User: A lone cysteine sits in the largely helical binding site of my target, the RNA-binding protein KhpA from the Patescibacteria group.

The target sequence: MKDFLLKIVTLIVDNPENVEILEEDEEGIKVYTISVPEEEMGRIIGKGGKVVNAIRCLARLKASKNKEKVMVRVNPKS

The starting nanobody: ELQLVESGGGLVQAGGSLTVSCAASGFISSIDVMGWSRQAPGKERELVAMIIVGRIVYYADTVEGRFTISRDNAKNTLYLQMNSLKPEDTAMYYCVAIRILGGDENFPLNKYWGQGTQVTVSG

The two are predicted to dock like this:
């Protein structure tokens, strides 16, 4: 999951070396927090939130194959 | 209602090239993710390539550099150009389309699959 999300985010942002993805377990839900520099936030969210919604959709579809629940959060790094 | 029909599969020698097509019965401009998955005998389906929100192109590591996904909105058709084919690429290739209906944690979606087209690489 983490490598999948990183590959997608790397295709979106200009400076992928500044991207961090944190995986946490919260009572049976895996939470992936994607941290990008503030100047990249517009790219990761996209027009009308379409990009981040697609990322969340793909993560949930991938996780459902393993019968897992996931959340994807996107935060500015600084 | 969107229907997807794949075509262009067949038998090809290792090192050869083949293009598979996916014709859609409706407008693909409203589709948030379009792509190709494949299922080899005895294996689970694996994602091969996607076009995300019409502009972000994803490839699985196993096909990157050899496969090219594209779409023609005027013809409502998705393509997968496969070059340098290997016996490991032998699979049923499925077109997939996803329309995202919401943006929240419980967002609904419509997911559409084709019936698949067989690609066999002899080698």
């Amino acid at each position: 999951m983490k490598d999948f999300l990183l590959k997608i985010v790397t295709l979106i942002v200009d400076n992928p070396e500044n991207v961090e993805i944190l995986e946490e377990d919260e009572e049976g839900i895996k939470v992936y927090t994607i941290s990008v520099p503030e100047e990249e936030m517009g790219r990761i969210i996209g027009k009308g939130g379409k990009v981040v919604n697609a990322i969340r959709c793909l993560a949930r579809l991938k996780a459902s194959k393993n019968k897992e629940k996931v959340m994807v959060r996107v935060n500015p790094k600084s | 209602e969107l229907q997807l029909v794949e075509s262009g599969g067949g038998l090809v020698q290792a090192g050869g090239s083949l293009t598979v097509s996916c014709a859609a019965s409706g407008f693909i401009s409203s589709i948030d993710v379009m792509g190709w998955s494949r299922q080899a005998p005895g294996k689970e389906r694996e994602l091969v390539a996607m076009i995300i929100v019409g502009r972000i192109v994803y490839y699985a590591d196993t096909v990157e550099g050899r496969f090219t996904i594209s779409r023609d909105n005027a013809k409502n058709t998705l393509y997968l150009q496969m070059n340098s084919l290997k016996p490991e690429d032998t699979a049923m290739y499925y077109c997939v389309a996803i329309r995202i209906l919401g943006g929240d944690e419980n967002f609904p979606l419509n997911k559409y699959w084709g019936q698949g087209t067989q690609v066999t690489v002899s080698g």

How should I read its variants?

Expert: Each candidate makes substitutions in the running best nanobody and is compared with it. All structures are computed, and each outcome is inferred from the modelled interface rather than measured. Numbering is sequential along each chain, with no antibody scheme.

User: What happens with p.Arg55Ile and p.Tyr58Trp?

Expert: The pair is predicted to weaken binding. In the binder's CDR2, Tyr58 rests against target Phe4, Lys7, Ile8 and Leu11, while binder Arg55 only grazes target Arg43 and Val51. The candidate cannot be placed reliably. Tryptophan may be too bulky for that patch, but either substitution could be responsible.

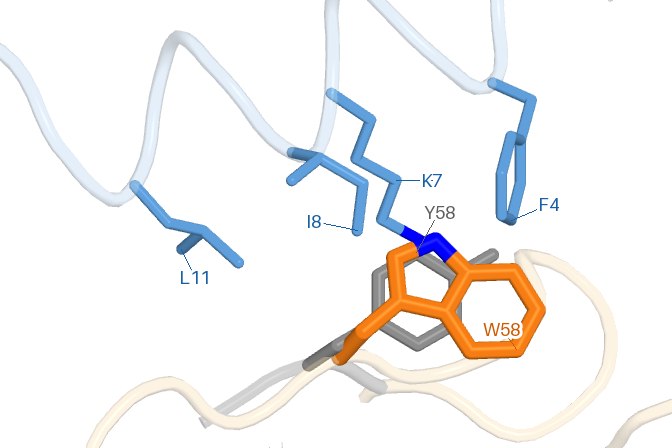
Binder p.Tyr58Trp beside target Phe4, Lys7, Ile8 and Leu11, with the old side chain gray, the new one orange and the target blue. Throughout, dashed lines are the polar contacts of just the one model drawn; a bond that most other predictions lack is treated as absent in the text.

User: And p.Gly103Asp?

Expert: Computed binding is about the same, so the start remains the running best. Glycine and aspartate alike only brush target Asn53 from CDR3, and the added charge appears to find no partner.

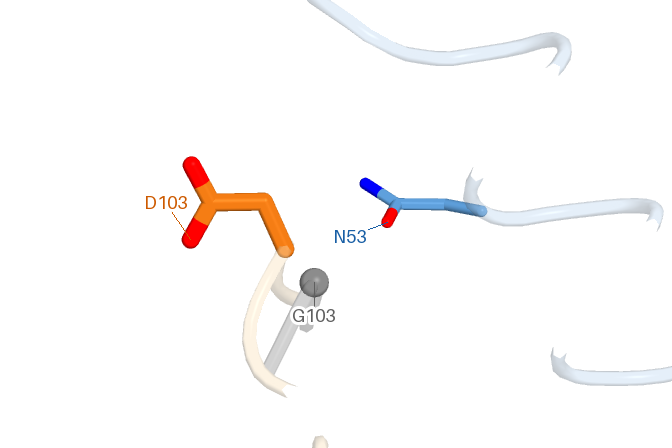
Binder p.Gly103Asp near target Asn53.

User: What about p.Glu105Lys with p.Phe107Ala?

Expert: Predicted affinity rises, and both are carried forward. Binder Glu105 hydrogen-bonds to target Arg60 through backbone, whereas the lysine lies against target Arg56. Binder Phe107 covers target Arg56, Cys57 and Arg60, while the alanine just reaches target Asn53. Elsewhere, binder Asp32, Val33 and Leu47 gain packing against target Lys50, Ala54 and Phe4, respectively. A slimmer CDR3 may let the rest settle closer, though neither substitution is isolated.

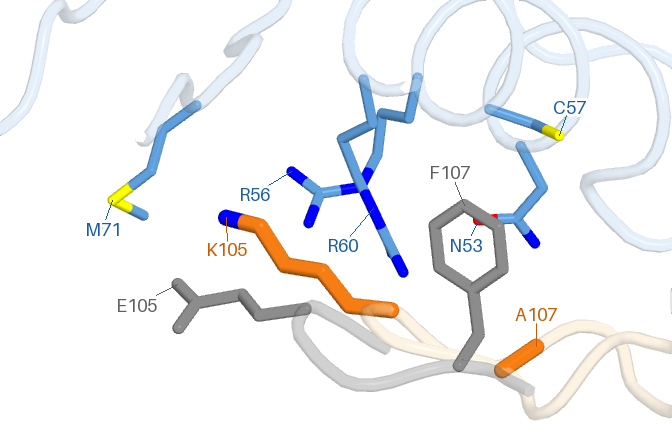
Binder p.Phe107Ala and p.Glu105Lys with target Asn53, Arg56, Cys57 and Arg60.

User: How do p.Val53Phe and p.Leu109His fare?

Expert: They give a predicted loss. Binder Val53 sits against target Lys50 and Val51, and binder Leu109 against target Cys57. With no dependable pose for the candidate, crowding by phenylalanine and the polarity of histidine are only possible explanations.

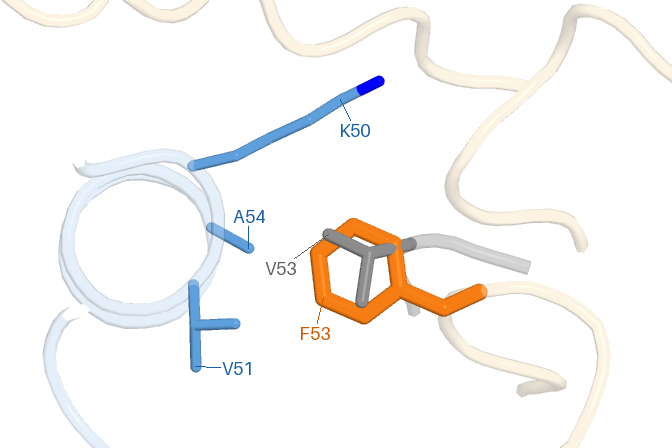
Binder p.Val53Phe with target Lys50, Val51 and Ala54.

User: And p.Val57Phe with p.Leu109Ala?

Expert: Computed binding goes up, making this the running best. Binder position 57 skims target Leu11 before and after, and alanine gives up most of the leucine's contact with target Cys57. Binder Ile100 gains packing against target Lys50, while binder Gly103 loses a backbone hydrogen bond to target Asn53. These mixed changes do not clearly explain the gain.

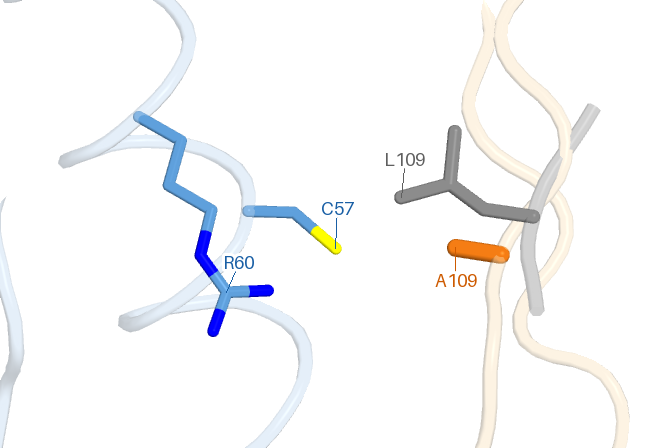
Binder p.Leu109Ala near target Cys57 and Arg60.

User: What does p.Ile56Thr do?

Expert: It is expected to hurt. Both side chains meet target Leu11 and Ile12, and binder Arg45 even gains a backbone hydrogen bond to target Lys65. Threonine probably suits this greasy patch less because it offers less nonpolar surface and brings a hydroxyl that is costly to bury.

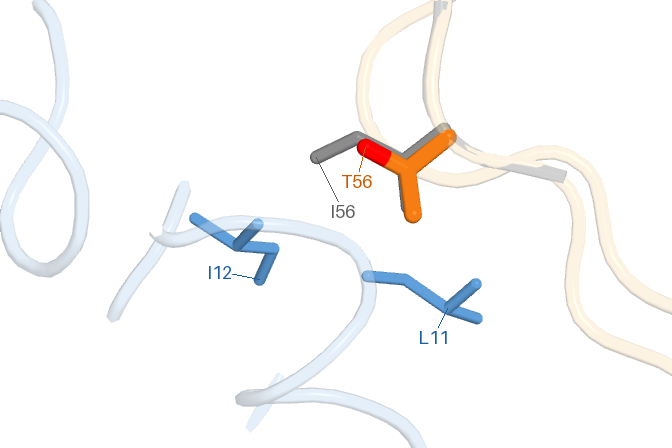
Binder p.Ile56Thr beside target Leu11 and Ile12.

User: What about p.Val33Glu with p.Phe57Tyr?

Expert: Predicted affinity falls sharply. In CDR1, binder Val33 nestles against target Ala54 and Leu58, whereas binder Phe57 hardly reaches target Leu11. A charge against nonpolar side chains is the likelier problem, but the substitutions come together and the candidate's placement is uncertain.

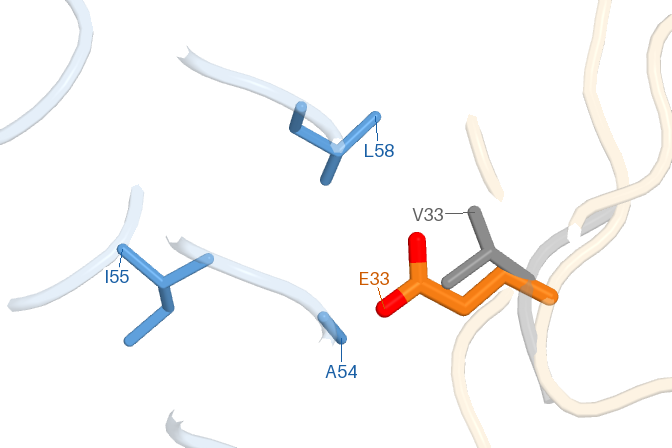
Binder p.Val33Glu, laid onto the earlier design's pose, with target Ala54, Ile55 and Leu58.

User: And p.Arg55Tyr with p.Tyr58Leu?

Expert: This is a large predicted loss. In the running best, binder Tyr58 lies across target Phe4, Lys7 and Ile8, and binder Arg55 grazes target Val51. No trustworthy arrangement emerges for the candidate, so contacts cannot show which substitution matters.

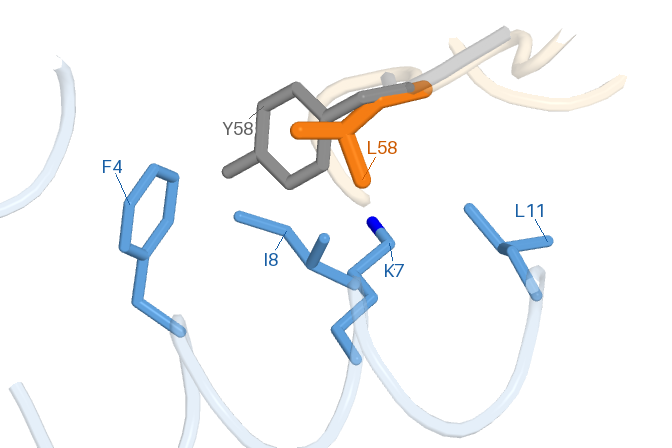
Binder p.Tyr58Leu with target Phe4, Lys7, Ile8 and Leu11.

User: How does p.Val33Asn fare?

Expert: Computed binding goes down. Valine fits against target Ala54 and Leu58, but asparagine keeps only a faint touch on the former. Packing shifts too: binder Ile98, Ala109 and Lys111 gain contact around target Cys57 and Leu58, while binder Asp32 and Ile100 lose it at target Lys50, and binder Leu47 at target Leu61. This single substitution suggests that the position needs a nonpolar side chain.

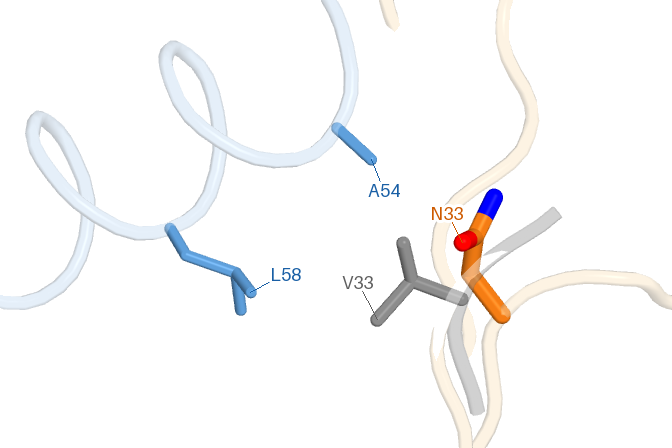
Binder p.Val33Asn beside target Ala54 and Leu58.

User: What happens with p.Asp32Tyr and p.Tyr59Arg?

Expert: They are predicted to weaken binding greatly. Binder Asp32 forms a salt bridge with target Lys50, and binder Tyr59 a backbone hydrogen bond with target Lys7. The candidate has no reliable pose. Removing an acid beside one lysine and adding a positive charge near another could both be unfavorable.

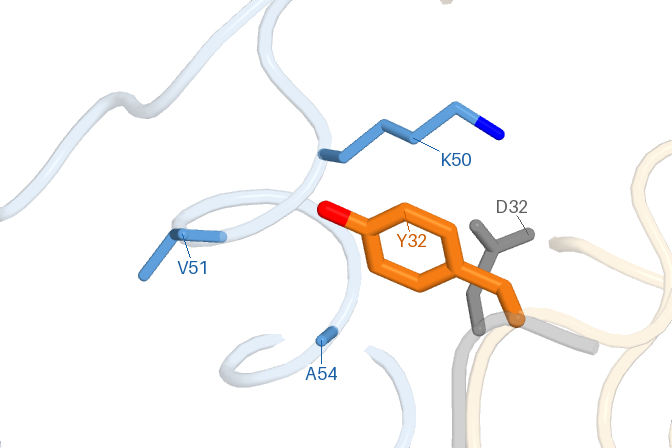
Binder p.Asp32Tyr, laid onto the earlier design's pose, with target Lys50, Val51 and Ala54.

User: And p.Asp32Glu with p.Ala107Gln?

Expert: Predicted affinity falls. Glutamate keeps the salt bridge and packing with target Lys50, while binder position 107 trades a light touch on target Asn53 for one on Arg60. Binder Val33 and Ile100 lose their packing against target Leu58 and Lys50, respectively. Either longer side chain might nudge the nanobody out of position.

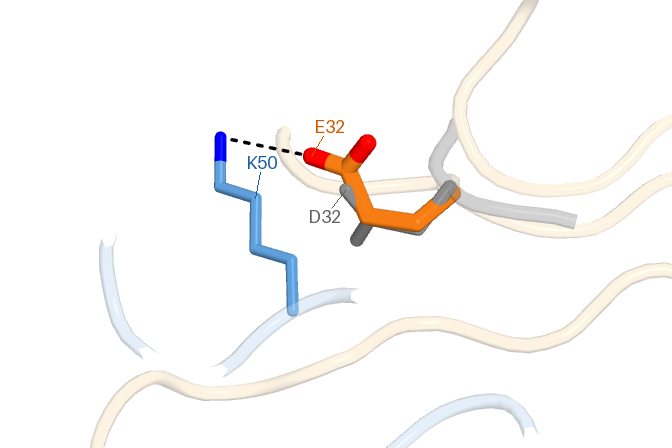
Binder p.Asp32Glu beside target Lys50.

User: What about p.Tyr58Ala with p.Asn106Arg?

Expert: Computed binding drops steeply. Binder Tyr58 covers target Phe4, Lys7 and Ile8, and binder Asn106 hydrogen-bonds to target Arg56. Alanine may leave the first patch bare, and arginine may repel the target's arginine, but the modelled complex is too uncertain to confirm either.

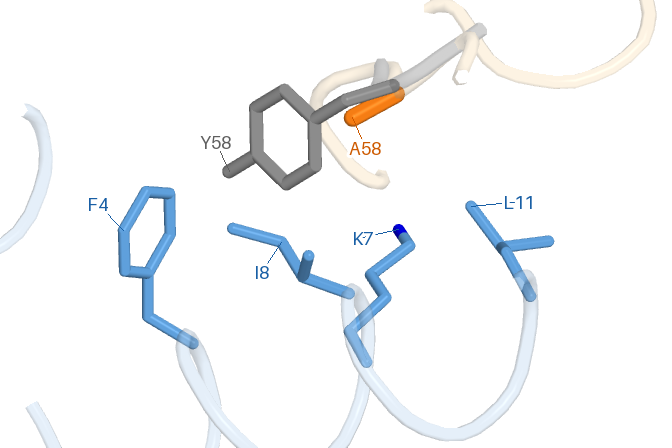
Binder p.Tyr58Ala with target Phe4, Lys7, Ile8 and Leu11.

User: What does p.Lys111Tyr do?

Expert: It is predicted to strengthen binding and joins the running best. The lysine in CDR3 scarcely reaches target Leu61. Tyrosine lies against target Cys57 and Leu61 and hydrogen-bonds to the cysteine's backbone. Its ring seems to suit this nonpolar stretch of helix, and the polar contact may help hold it there.

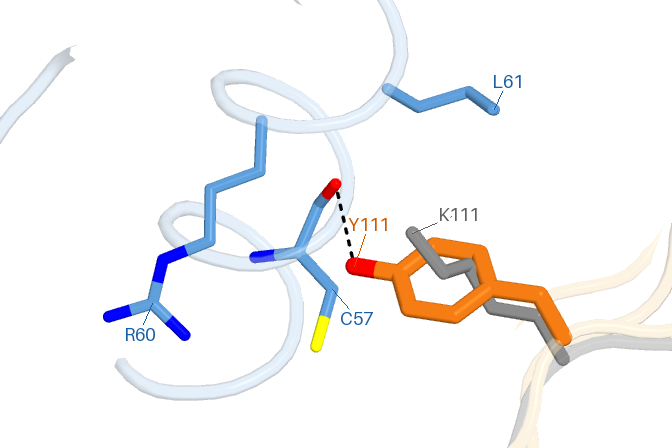
Binder p.Lys111Tyr with target Cys57, Arg60 and Leu61.

User: And p.Tyr58Leu by itself?

Expert: Predicted affinity is essentially unchanged, so tyrosine stays. Leucine keeps the contacts with target Phe4, Lys7 and Ile8 and adds Leu11. Binder Glu44 gains a salt bridge with target Lys65, while binder Leu47 loses packing against target Lys62. An aromatic ring thus seems unnecessary here. That casts suspicion on p.Arg55Tyr in the earlier pairing, although the running best has since changed.

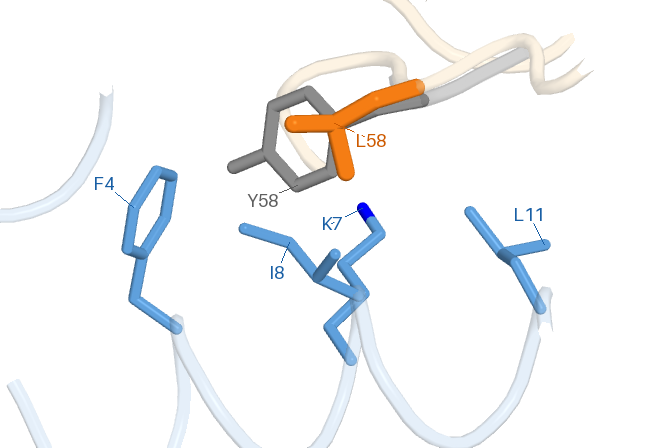
Binder p.Tyr58Leu beside target Phe4, Lys7, Ile8 and Leu11.

User: How do p.Tyr58Asp and p.Ile100Leu fare?

Expert: They are expected to hurt badly. Binder Tyr58 faces the mostly nonpolar patch around target Phe4 and Ile8, and binder Ile100 rests on target Asn53 and Ala54. The candidate cannot be positioned with confidence. Aspartate probably suits that patch poorly, though leucine's different branching may also contribute.

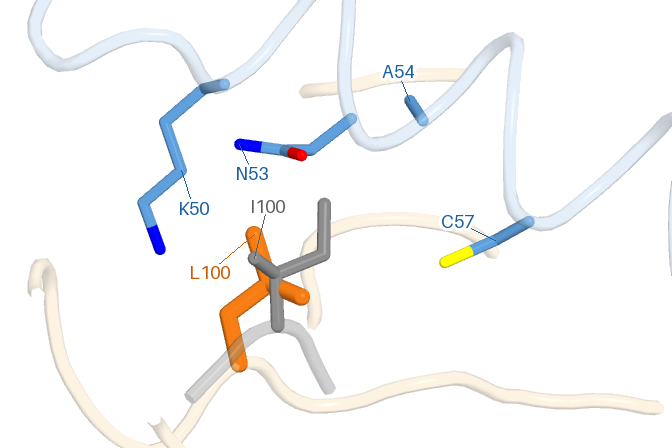
Binder p.Ile100Leu, laid onto the earlier design's pose, with target Lys50, Asn53, Ala54 and Cys57.

User: What about p.Arg55Gly?

Expert: The result is a predicted loss. Arginine only brushes target Val51 and glycine makes no consistent contact, so the interface explains little. Glycine's flexibility might loosen CDR2, or arginine may play an indirect role, since the candidates with isoleucine or tyrosine here also fall behind.

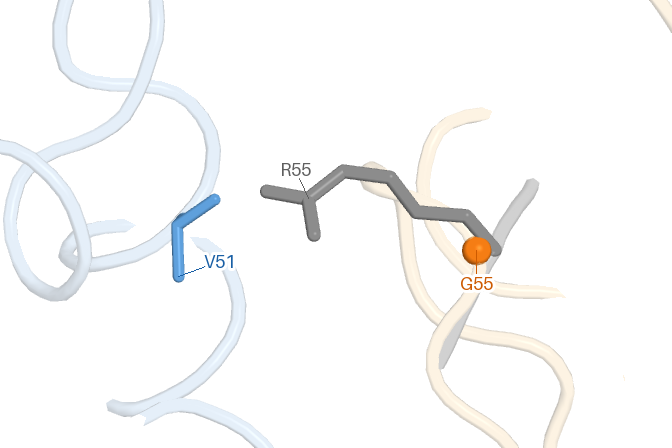
Binder p.Arg55Gly near target Val51.

User: And p.Asp32Asn with p.Lys105Gln?

Expert: Computed binding goes down. Asparagine loses the salt bridge and most contact with target Lys50, whereas glutamine retains the backbone hydrogen bond to target Arg56. Binder Ile98 gains packing against target Leu58, but binder Leu47 leaves target Lys62, and binder Ala107 loses its backbone hydrogen bond to target Asn53. The missing negative charge is a plausible cause, though it is not isolated.

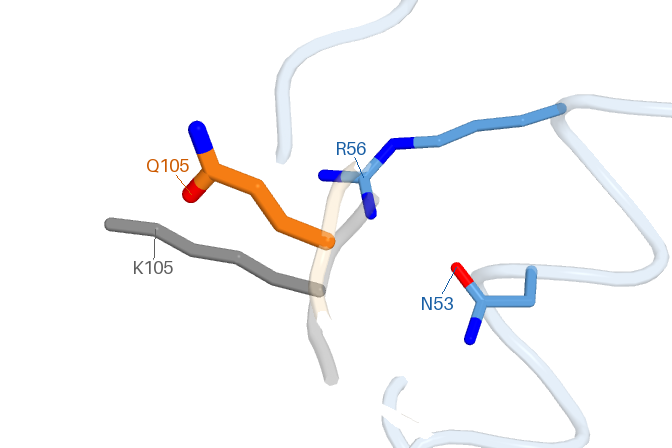
Binder p.Lys105Gln with target Asn53 and Arg56.

User: What happens with p.Ile100Tyr and p.Tyr111Ile?

Expert: Predicted affinity falls a long way. Binder Tyr100 keeps the contacts with target Asn53 and Ala54, adds Cys57, and hydrogen-bonds to the target backbone at Lys50 and Ala54. Binder Ile111 still meets target Leu61 but loses the packing and hydrogen bond at Cys57. Packing also disappears between binder Asp32 and target Lys50, and between binder Leu47 and target Leu61 and Lys62. The new hydrogen bonds apparently do not compensate.

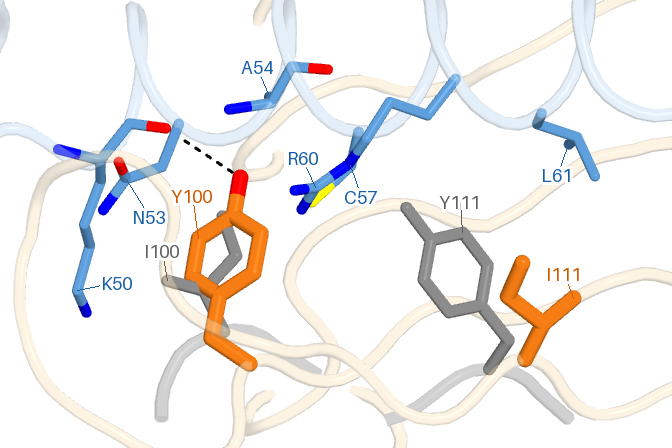
Binder p.Ile100Tyr and p.Tyr111Ile with target Lys50, Asn53, Ala54, Cys57 and Leu61.

User: And p.Ile100Tyr with p.Tyr111Glu?

Expert: This pair also gives a large predicted loss. Binder Tyr100 again meets target Asn53, Ala54 and Cys57, here bonding to the target backbone at Lys50, Asn53 and Ala54. Binder Glu111 leaves target Cys57 and only grazes Leu61, and binder Asp32 loses packing against target Lys50. Removing the ring at binder position 111, adding bulk at 100, or both could be responsible.

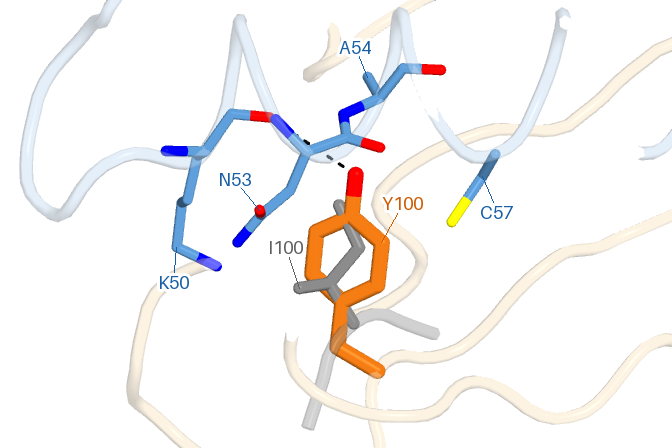
Binder p.Ile100Tyr with target Lys50, Asn53, Ala54 and Cys57.

User: Which design is best overall?

Expert: It carries p.Val57Phe, p.Glu105Lys, p.Phe107Ala, p.Leu109Ala and p.Lys111Tyr. Its predicted binding is far stronger than the start's, with moderate confidence in the modelled interface.

Its sequence: ELQLVESGGGLVQAGGSLTVSCAASGFISSIDVMGWSRQAPGKERELVAMIIVGRIFYYADTVEGRFTISRDNAKNTLYLQMNSLKPEDTAMYYCVAIRILGGDKNAPANYYWGQGTQVTVSG

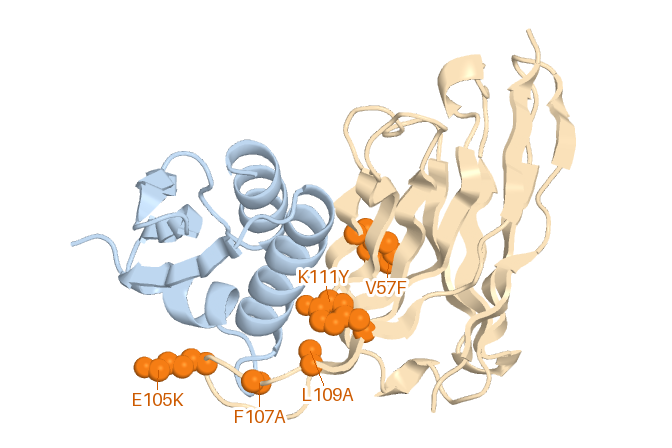
The whole final complex, with the target pale blue, the binder pale orange and the side chains that differ from the start as orange spheres.

User: What does this target want from a binder?

Expert: The predictions favor nonpolar cover for its helices. Single substitutions give the clearest support to binder Val33 against target Ala54 and Leu58, binder Ile56 against target Leu11 and Ile12, and binder Tyr111 against target Cys57 and Leu61, where it also bonds to the backbone. At binder position 58, tyrosine or leucine can cover target Phe4, Lys7 and Ile8 in the best design. Binder Leu47, Met50, Ile52, Val53, Ile98, Ile100 and Trp113 extend this surface.

Around it, the models pair acids with lysines: binder Asp32 with target Lys50, and binder Asp61 and Glu64, which are never varied, with target Lys7. CDR3 adds backbone hydrogen bonds to target Asn53 and Arg56. The preferences for binder Asp32, Ile100 and small residues at 107 and 109 rest on paired substitutions, so they are less certain.

The predictions also favor keeping binder Arg55 despite its faint contact, and avoiding polar side chains at binder positions 33 and 56. More tentatively, they argue against tiny or charged residues at binder position 58 and bulky rings at 32, 53 and 100.